# A nanobody against osmotically inducible protein C

The surface this nanobody covered on its target, osmotically inducible protein C from Bacillales, had three parts. There was a helical patch that mixed hydrophobic and charged side chains, a short loop, and a set of strands offering both side chains and backbone for hydrogen bonds. Every structure and binding outcome here was computed, and none was measured.

The target sequence: MEFIIENDHIKGDLAFNEIAISSSEKNGYRPYELFVSSLAGCSGSLLRTILQKRRHSYQKLEMKVSSVRNPNHANQIEGLSLTAYIHSKEPFTPQQAEKMALLVVKNCSMIQSVIQSIDIKFMVKMISLIGDHS

The starting nanobody: QLQLVESGGGLVQPGGSLRLSCAASGFTVRKFTMAWVRQPHGKGLEYIATISGNSGDTWYSDSVKGRFTISRDNAKNTLYLQMNSLKPEDTAMYYCAKTVQIAPNKWLLLYKGQGTQVTVSS

Co-folded model of the target and the binder:
Amino acid sequence: MEFIIENDHIKGDLAFNEIAISSSEKNGYRPYELFVSSLAGCSGSLLRTILQKRRHSYQKLEMKVSSVRNPNHANQIEGLSLTAYIHSKEPFTPQQAEKMALLVVKNCSMIQSVIQSIDIKFMVKMISLIGDHS
Amino acid sequence: QLQLVESGGGLVQPGGSLRLSCAASGFTVRKFTMAWVRQPHGKGLEYIATISGNSGDTWYSDSVKGRFTISRDNAKNTLYLQMNSLKPEDTAMYYCAKTVQIAPNKWLLLYKGQGTQVTVSS
Repeated sequence: MEFIIENDHIKGDLAFNEIAISSSEKNGYRPYELFVSSLAGCSGSLLRTILQKRRHSYQKLEMKVSSVRNPNHANQIEGLSLTAYIHSKEPFTPQQAEKMALLVVKNCSMIQSVIQSIDIKFMVKMISLIGDHS
Repeated sequence: QLQLVESGGGLVQPGGSLRLSCAASGFTVRKFTMAWVRQPHGKGLEYIATISGNSGDTWYSDSVKGRFTISRDNAKNTLYLQMNSLKPEDTAMYYCAKTVQIAPNKWLLLYKGQGTQVTVSS
């Protein structure tokens, strides 16, 4: 994997496509955004696989990520909170949500790579579509 | 090398108090979600108190809420559990743990110490 450092961005020649990386949002993706995206992509793909293997139907899967950073230590990421929202007409129990969250944390390579350095929270929430008759 | 060393357990009469300590090495307690978990003889682990690494937010199980207090001393890299109004039902091995939160009241255990025994008996 090769990266070329240019004046306004860093050009990465990745397998799927070239990307531009920059601290300026006008010139490319911020390093922080790519770091978070790797965690969201890894954990989100795993959650989708778990739901498919269990034949649990859903209308939408989404993930929101928030962070706590330390400005006194080079804006180090100290904590990441990842919340997956499952929009479904097929409800599941809190115990099922906890089991899915457990499986994601245990099997997500990107989470496991940072779990000893960053305080991780990972939650699965149900957004029920039962009774939504607009 | 990660280590968690619990201390302060012992025999106490019902209604008594104990303070448990957990000395941590190899990581910074303030940076992580820490927990006290207990295991009564012949039973599974029970999460009883947690403290969030970043916010310091605390959680307590219904069985100990109002009686137990989790705290930390960042300068000493030490976690504490103040246990008041102890009951025979609190008899268990008590462990300090480094955790990941996976639900509002559920955590994944990353690492725990060897524990300290608390026995509440008249």

Numbering runs sequentially along each chain, without an antibody scheme. In the starting model, the binder's third loop, CDR3, reached from target Glu98 and Leu102 in the helix to Ile115 and the strand around Phe122. In CDR1, binder Phe32 and Thr33 met target Asp119, while binder Arg30 formed a salt bridge with target Glu78. Each design put one mutation into the parent sequence, meaning the best design up to that point.

## The helical patch and the rim at target Glu78

When A103I was made in this binder, predicted binding fell sharply. Binder Ala103 had rested against target Glu98, and with isoleucine there the complex could not be modelled reliably. A branched side chain may have been too much for a space that suited a methyl group. Alanine stayed.

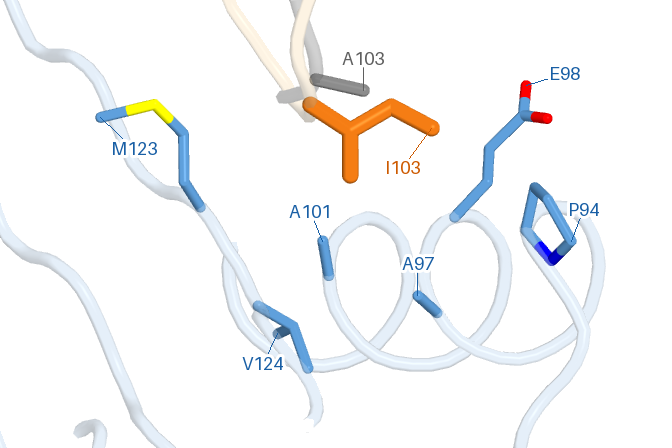
A103I near target Glu98, Ala101 and Met123, with the old side chain gray, the new one orange and target residues blue, as in all the close-ups. These views use one predicted model apiece and draw its polar contacts as dashes; the text counts only contacts that most of the models share.

The effect of K31N was to leave predicted binding comparable to that of the parent sequence. Binder Lys31 had only grazed target Gln76, Glu78 and Asp119, and asparagine grazed the last two. There was apparently little to lose in this exchange, and it was not kept.

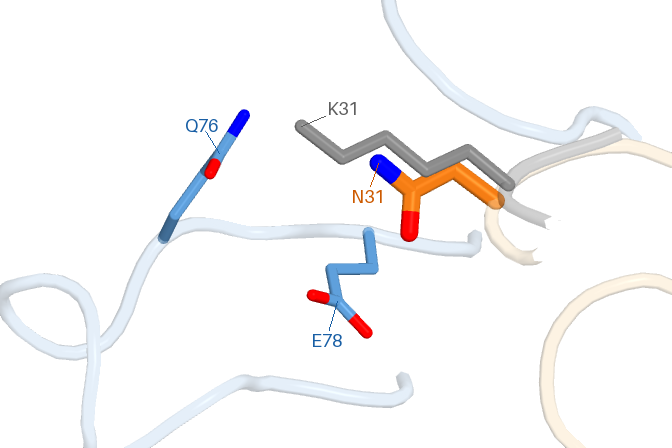
K31N beside target Gln76 and Glu78.

N54G hardly moved predicted binding. Binder Asn54 had leaned on target Val68, whereas glycine made no lasting contact. Elsewhere, binder Phe32 picked up target Ile118. The Val68 contact thus seemed dispensable or easily offset, and the parent sequence stood.

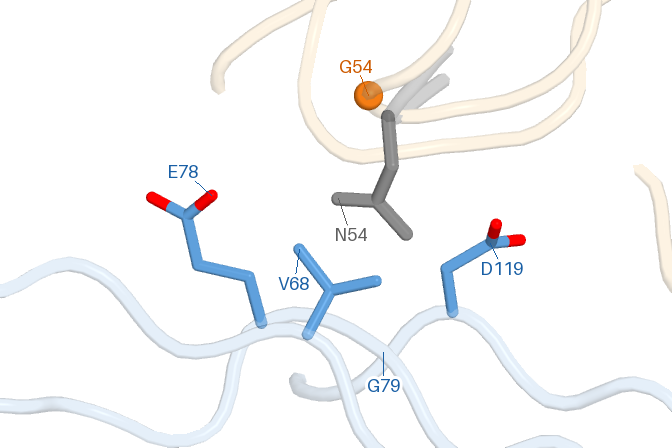
N54G with target Val68, Glu78, Gly79 and Asp119.

All told, the L108Y design was predicted to bind more strongly. Binder Leu108 had packed against Leu102 and Lys106 of the target helix. Tyrosine kept both and reached target Val105 and Ile115 as well. Its broad ring probably covered more of the hydrophobic surface between helix and loop. This design became the parent sequence.

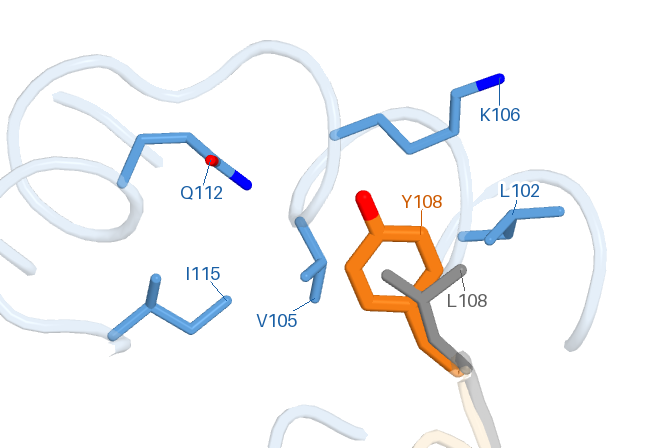
L108Y among target Leu102, Val105, Lys106, Gln112 and Ile115.

N54H made the binder, by prediction, neither tighter nor looser. In the new parent sequence, binder Asn54 touched target Val68 and hydrogen-bonded to Glu78. Histidine did both and also packed against Glu78. Meanwhile, binder Lys31 traded a hydrogen bond to target Gln76 for a salt bridge with Glu78. It looked like an even exchange of polar contacts, and asparagine stayed.

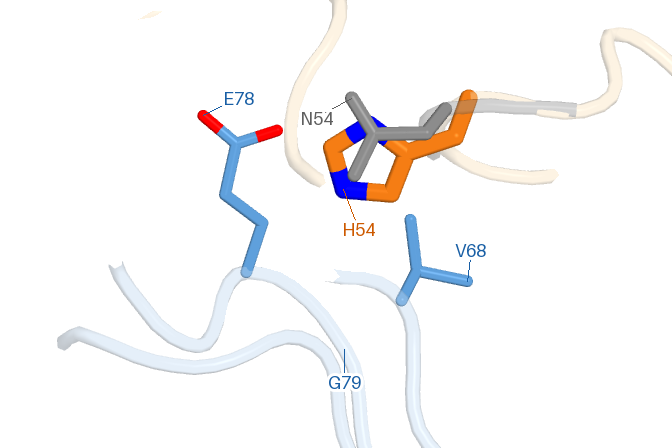
N54H beside target Val68, Glu78 and Gly79.

With N54W in the binder, modelled binding went down. Tryptophan kept target Val68 and spread onto Ser81, Asp119 and Lys121, but gave up the hydrogen bond to Glu78. Since glycine had been tolerated earlier, the likelier trouble was a bulky, largely nonpolar ring lying over polar groups. The mutation was dropped.

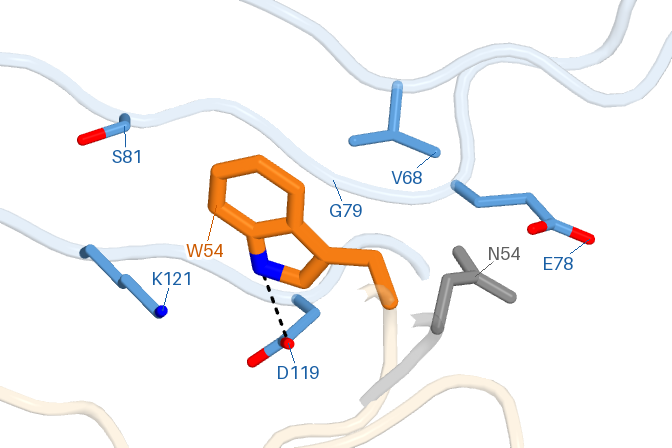
N54W with target Val68, Glu78, Ser81, Asp119 and Lys121.

## CDR3 and the approach to target Asp119

K106R left computed binding on a par with the parent sequence. Binder Lys106 had lain against target Glu98, and arginine added a salt bridge to that contact. An ion pair near solvent often gains little over the interactions with water that it replaces, which may have been the case here. Lysine was retained.

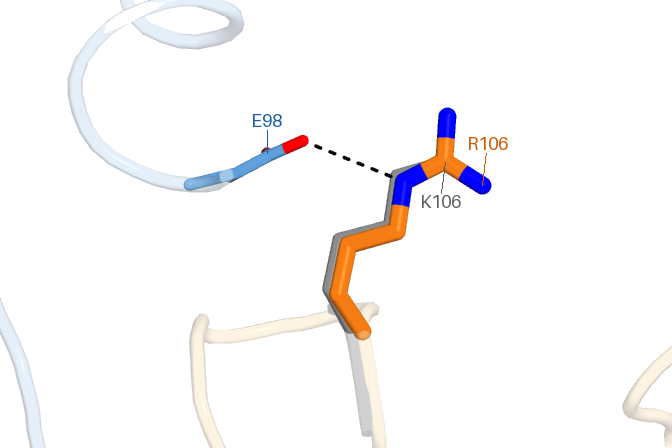
K106R next to target Glu98.

Q101D severely impaired predicted binding. Binder Gln101 had made a main-chain hydrogen bond with the backbone of target Phe122 and packed against Met123. The aspartate design gave no trustworthy bound structure to inspect. One possibility is that a short, charged side chain, generally a poor strand former, unsettled the backbone pairing. Glutamine stayed.

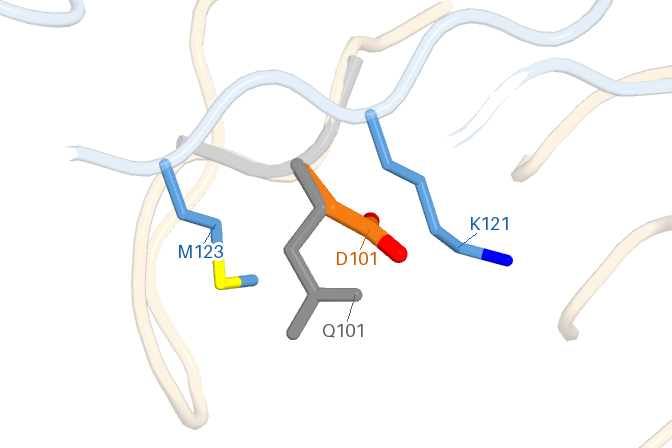
Q101D beside target Lys121 and Met123.

Overall, the Y108N design was expected to bind more weakly. Where binder Tyr108 had covered target Leu102, Val105, Lys106 and Ile115, asparagine reached only Leu102. Binder Asn54 also lost its hydrogen bond to target Glu78. Taken together, leucine, tyrosine and asparagine suggested that this position rewarded broad coverage of the hydrophobic patch. Tyrosine remained.

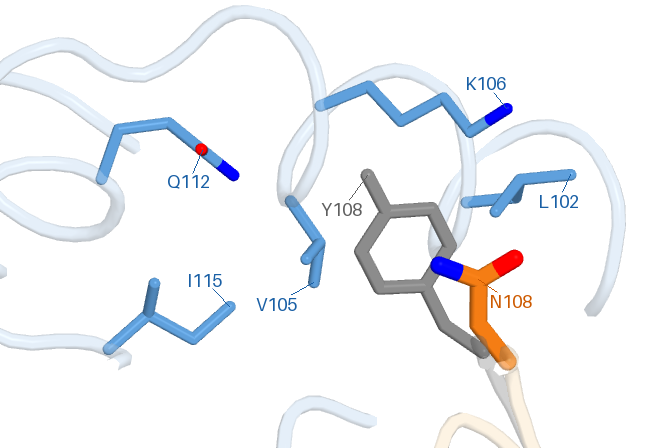
Y108N among target Leu102, Val105, Lys106, Gln112 and Ile115.

G53N gave a looser predicted binder than the parent sequence. Binder Gly53, in CDR2, had scarcely met target Asp119. Asparagine packed against it and formed a hydrogen bond, but the neighbouring binder Asn54 came off target Val68. Glycine may have allowed a loop shape that the added side chain disturbed, at a cost the new bond could not repay. It stayed glycine.

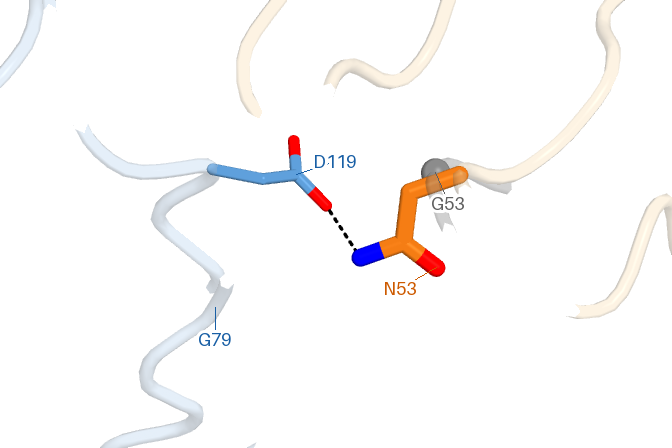
G53N near target Gly79 and Asp119.

When I102L was made, predicted binding declined. Binder Ile102 had touched target Leu102, and the new leucine added target Ala101 and Val105, while binder Asn54 lost its hydrogen bond to target Glu78. The local contacts did not explain the decline. Perhaps isoleucine's branching near the backbone helped to shape the loop. The parent sequence was unchanged.

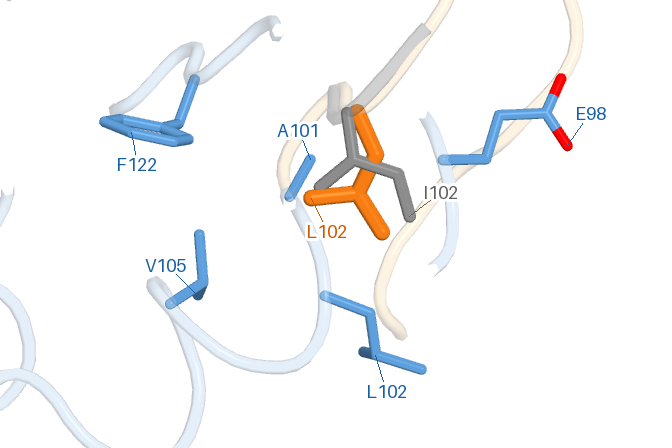
I102L with target Glu98, Ala101, Leu102, Val105 and Phe122.

## Target Ile115 and the strand beside it

The effect of L110M was a reduction in modelled binding. Binder Leu110 and its methionine replacement both sat against target Ile115. Farther away, target Glu78 lost its packing with binder Lys31 and its hydrogen bond with binder Asn54. The more flexible methionine may have made a less settled contact, though the cause was unclear. Leucine was kept.

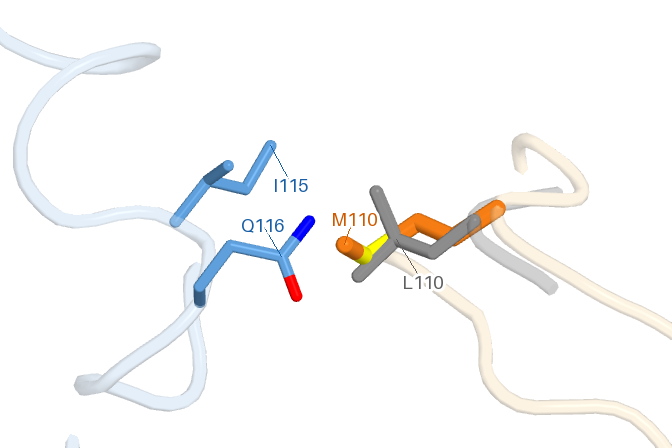
L110M beside target Ile115 and Gln116.

Q101G greatly weakened predicted binding. Glycine preserved the backbone hydrogen bond with target Phe122 and even added one with Ile120, but lost glutamine's contact with Met123. Those changes hardly accounted for so large a fall. Like aspartate, glycine is a poor strand former, so both results could reflect a need to hold this stretch of the binder extended. The mutation was discarded.

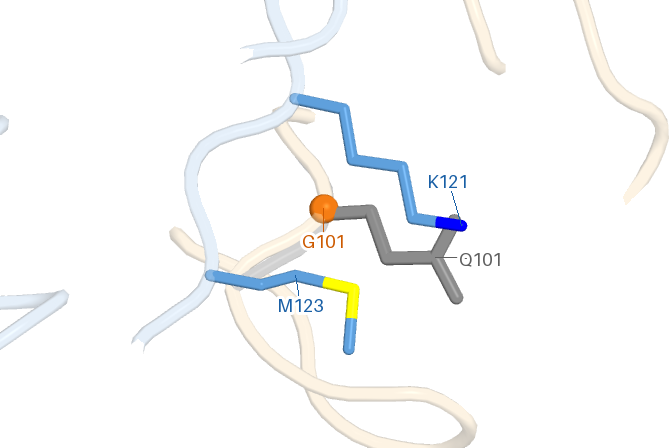
Q101G beside target Lys121 and Met123.

All told, the V100Q design was predicted to bind far more weakly. Binder Val100 had nestled against target Ile115 and Ile120, and with glutamine no dependable binding arrangement emerged. A longer, polar side chain was probably a poor match for those isoleucines, which offer an amide no side-chain partner. Valine stayed.

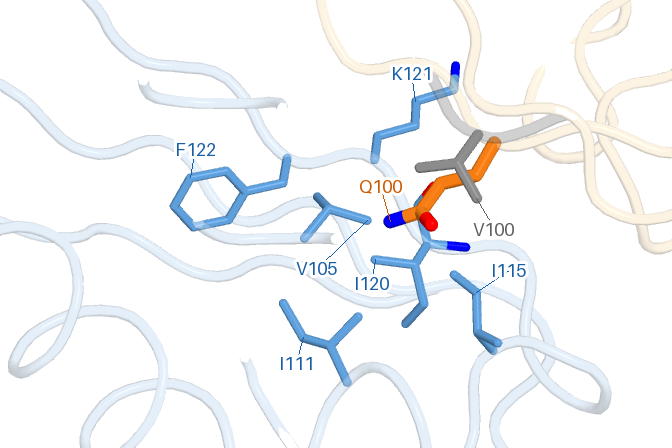
V100Q among target Val105, Ile115, Ile120 and Phe122.

F32W made for a much looser binder in the predictions. Binder Phe32 had lain along target Gln116, Ser117, Ile118 and Asp119, where the loop entered the strand. The tryptophan design could not be placed on the target with confidence. Being aromatic was evidently insufficient, and the larger ring may simply not have fitted. Phenylalanine was retained.

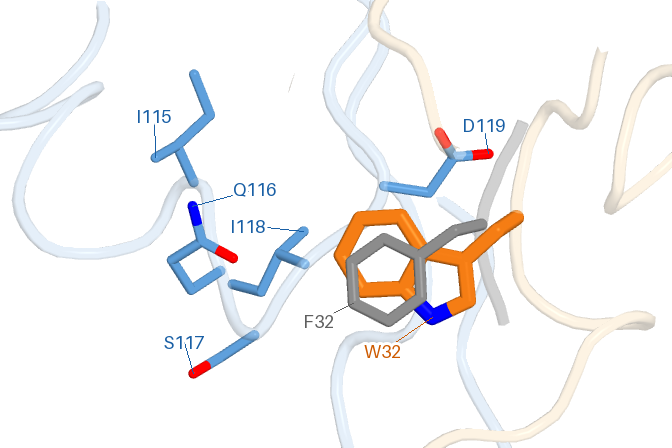
F32W along the target stretch from Ile115 to Asp119.

With T33K in the binder, computed binding dropped steeply. Binder Thr33 had held target Asp119 through both backbone and side-chain hydrogen bonding, and the lysine design yielded no credible complex. Lysine might seem a natural partner for aspartate, but its long side chain probably could not reproduce threonine's close geometry. The parent sequence stood.

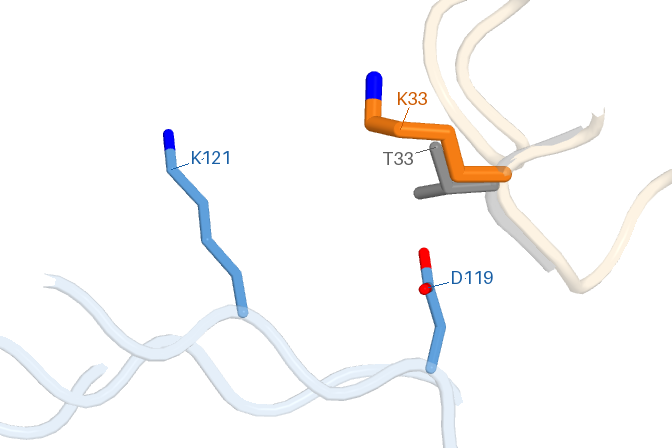
T33K near target Asp119 and Lys121.

## The edges at target Met123 and Glu78

The effect of P104E was to improve predicted binding over the parent sequence. Binder Pro104 had only brushed target Met123, and glutamate did the same. Binder Gln101 lost its packing on Met123, and binder Asn54 its hydrogen bond to target Glu78, so the contacts did not explain the gain. Releasing proline's backbone constraint may have helped CDR3 settle. This design, still carrying L108Y, became the parent sequence.

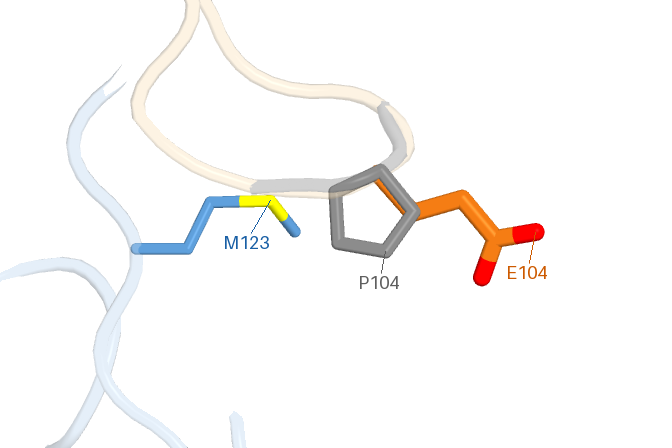
P104E next to target Met123.

K31I strengthened predicted binding. Binder Lys31 had hydrogen-bonded to target Gln76 and packed against Glu78, and isoleucine kept only the packing. No new contact accounted for the gain. Asparagine had made no real difference in the starting background, which hinted that isoleucine's shape or hydrophobicity mattered more than removal of the charge. The mutation was carried forward.

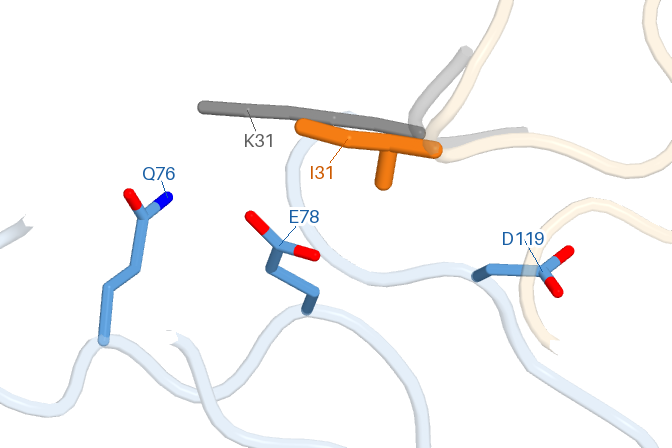
K31I with target Gln76, Glu78 and Asp119.

## The whole interface

The best design combined K31I, P104E and L108Y. It was predicted to bind far better than the starting nanobody, with moderate confidence in the modelled interface.

Its sequence: QLQLVESGGGLVQPGGSLRLSCAASGFTVRIFTMAWVRQPHGKGLEYIATISGNSGDTWYSDSVKGRFTISRDNAKNTLYLQMNSLKPEDTAMYYCAKTVQIAENKWYLLYKGQGTQVTVSS

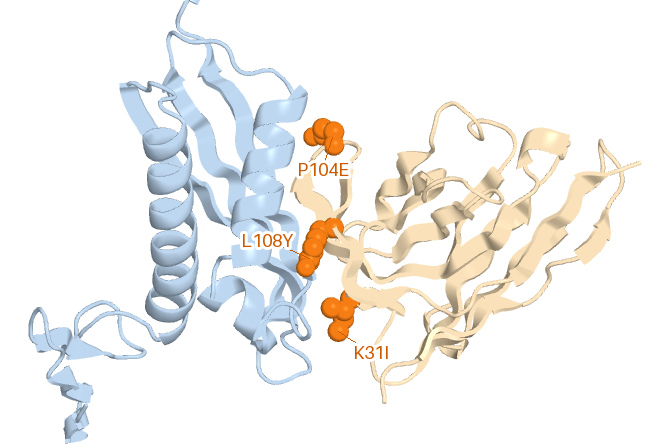
The final complex, with the target pale blue, the binder pale orange and the side chains changed by K31I, P104E and L108Y as orange spheres.

So what did this target want? Over its hydrophobic patch, the predictions favored a broad aromatic side chain at binder position 108, spanning target Leu102, Val105, Lys106 and Ile115. Around it they favored branched aliphatic residues: binder Val100 against target Val105, Ile115 and Ile120, binder Ile102 against target Leu102, and binder Leu110 against target Ile115. Even conservative swaps at binder positions 102 and 110 were unfavorable.

Along the loop and strand, they favored binder Phe32 lying across target Gln116 to Asp119, the short, polar binder Thr33 bonded to target Asp119, and binder Gln101 paired with the backbone of target Phe122. Binder positions 53 and 103 did better left small. At the edges, binder Ile31 and Glu104 were preferred, resting in the final model on target Glu78 and Met123 respectively, though the reasons remained uncertain. Binder position 54 accepted glycine, asparagine or histidine, and position 106 either lysine or arginine.

The predictions argued against tryptophan at binder position 32 or 54, lysine at 33, a polar amide at 100 or 108, and poor strand formers at 101. They also cautioned against judging a mutation by its added contacts, since several designs gained a hydrogen bond, a salt bridge or extra packing with no gain in predicted binding.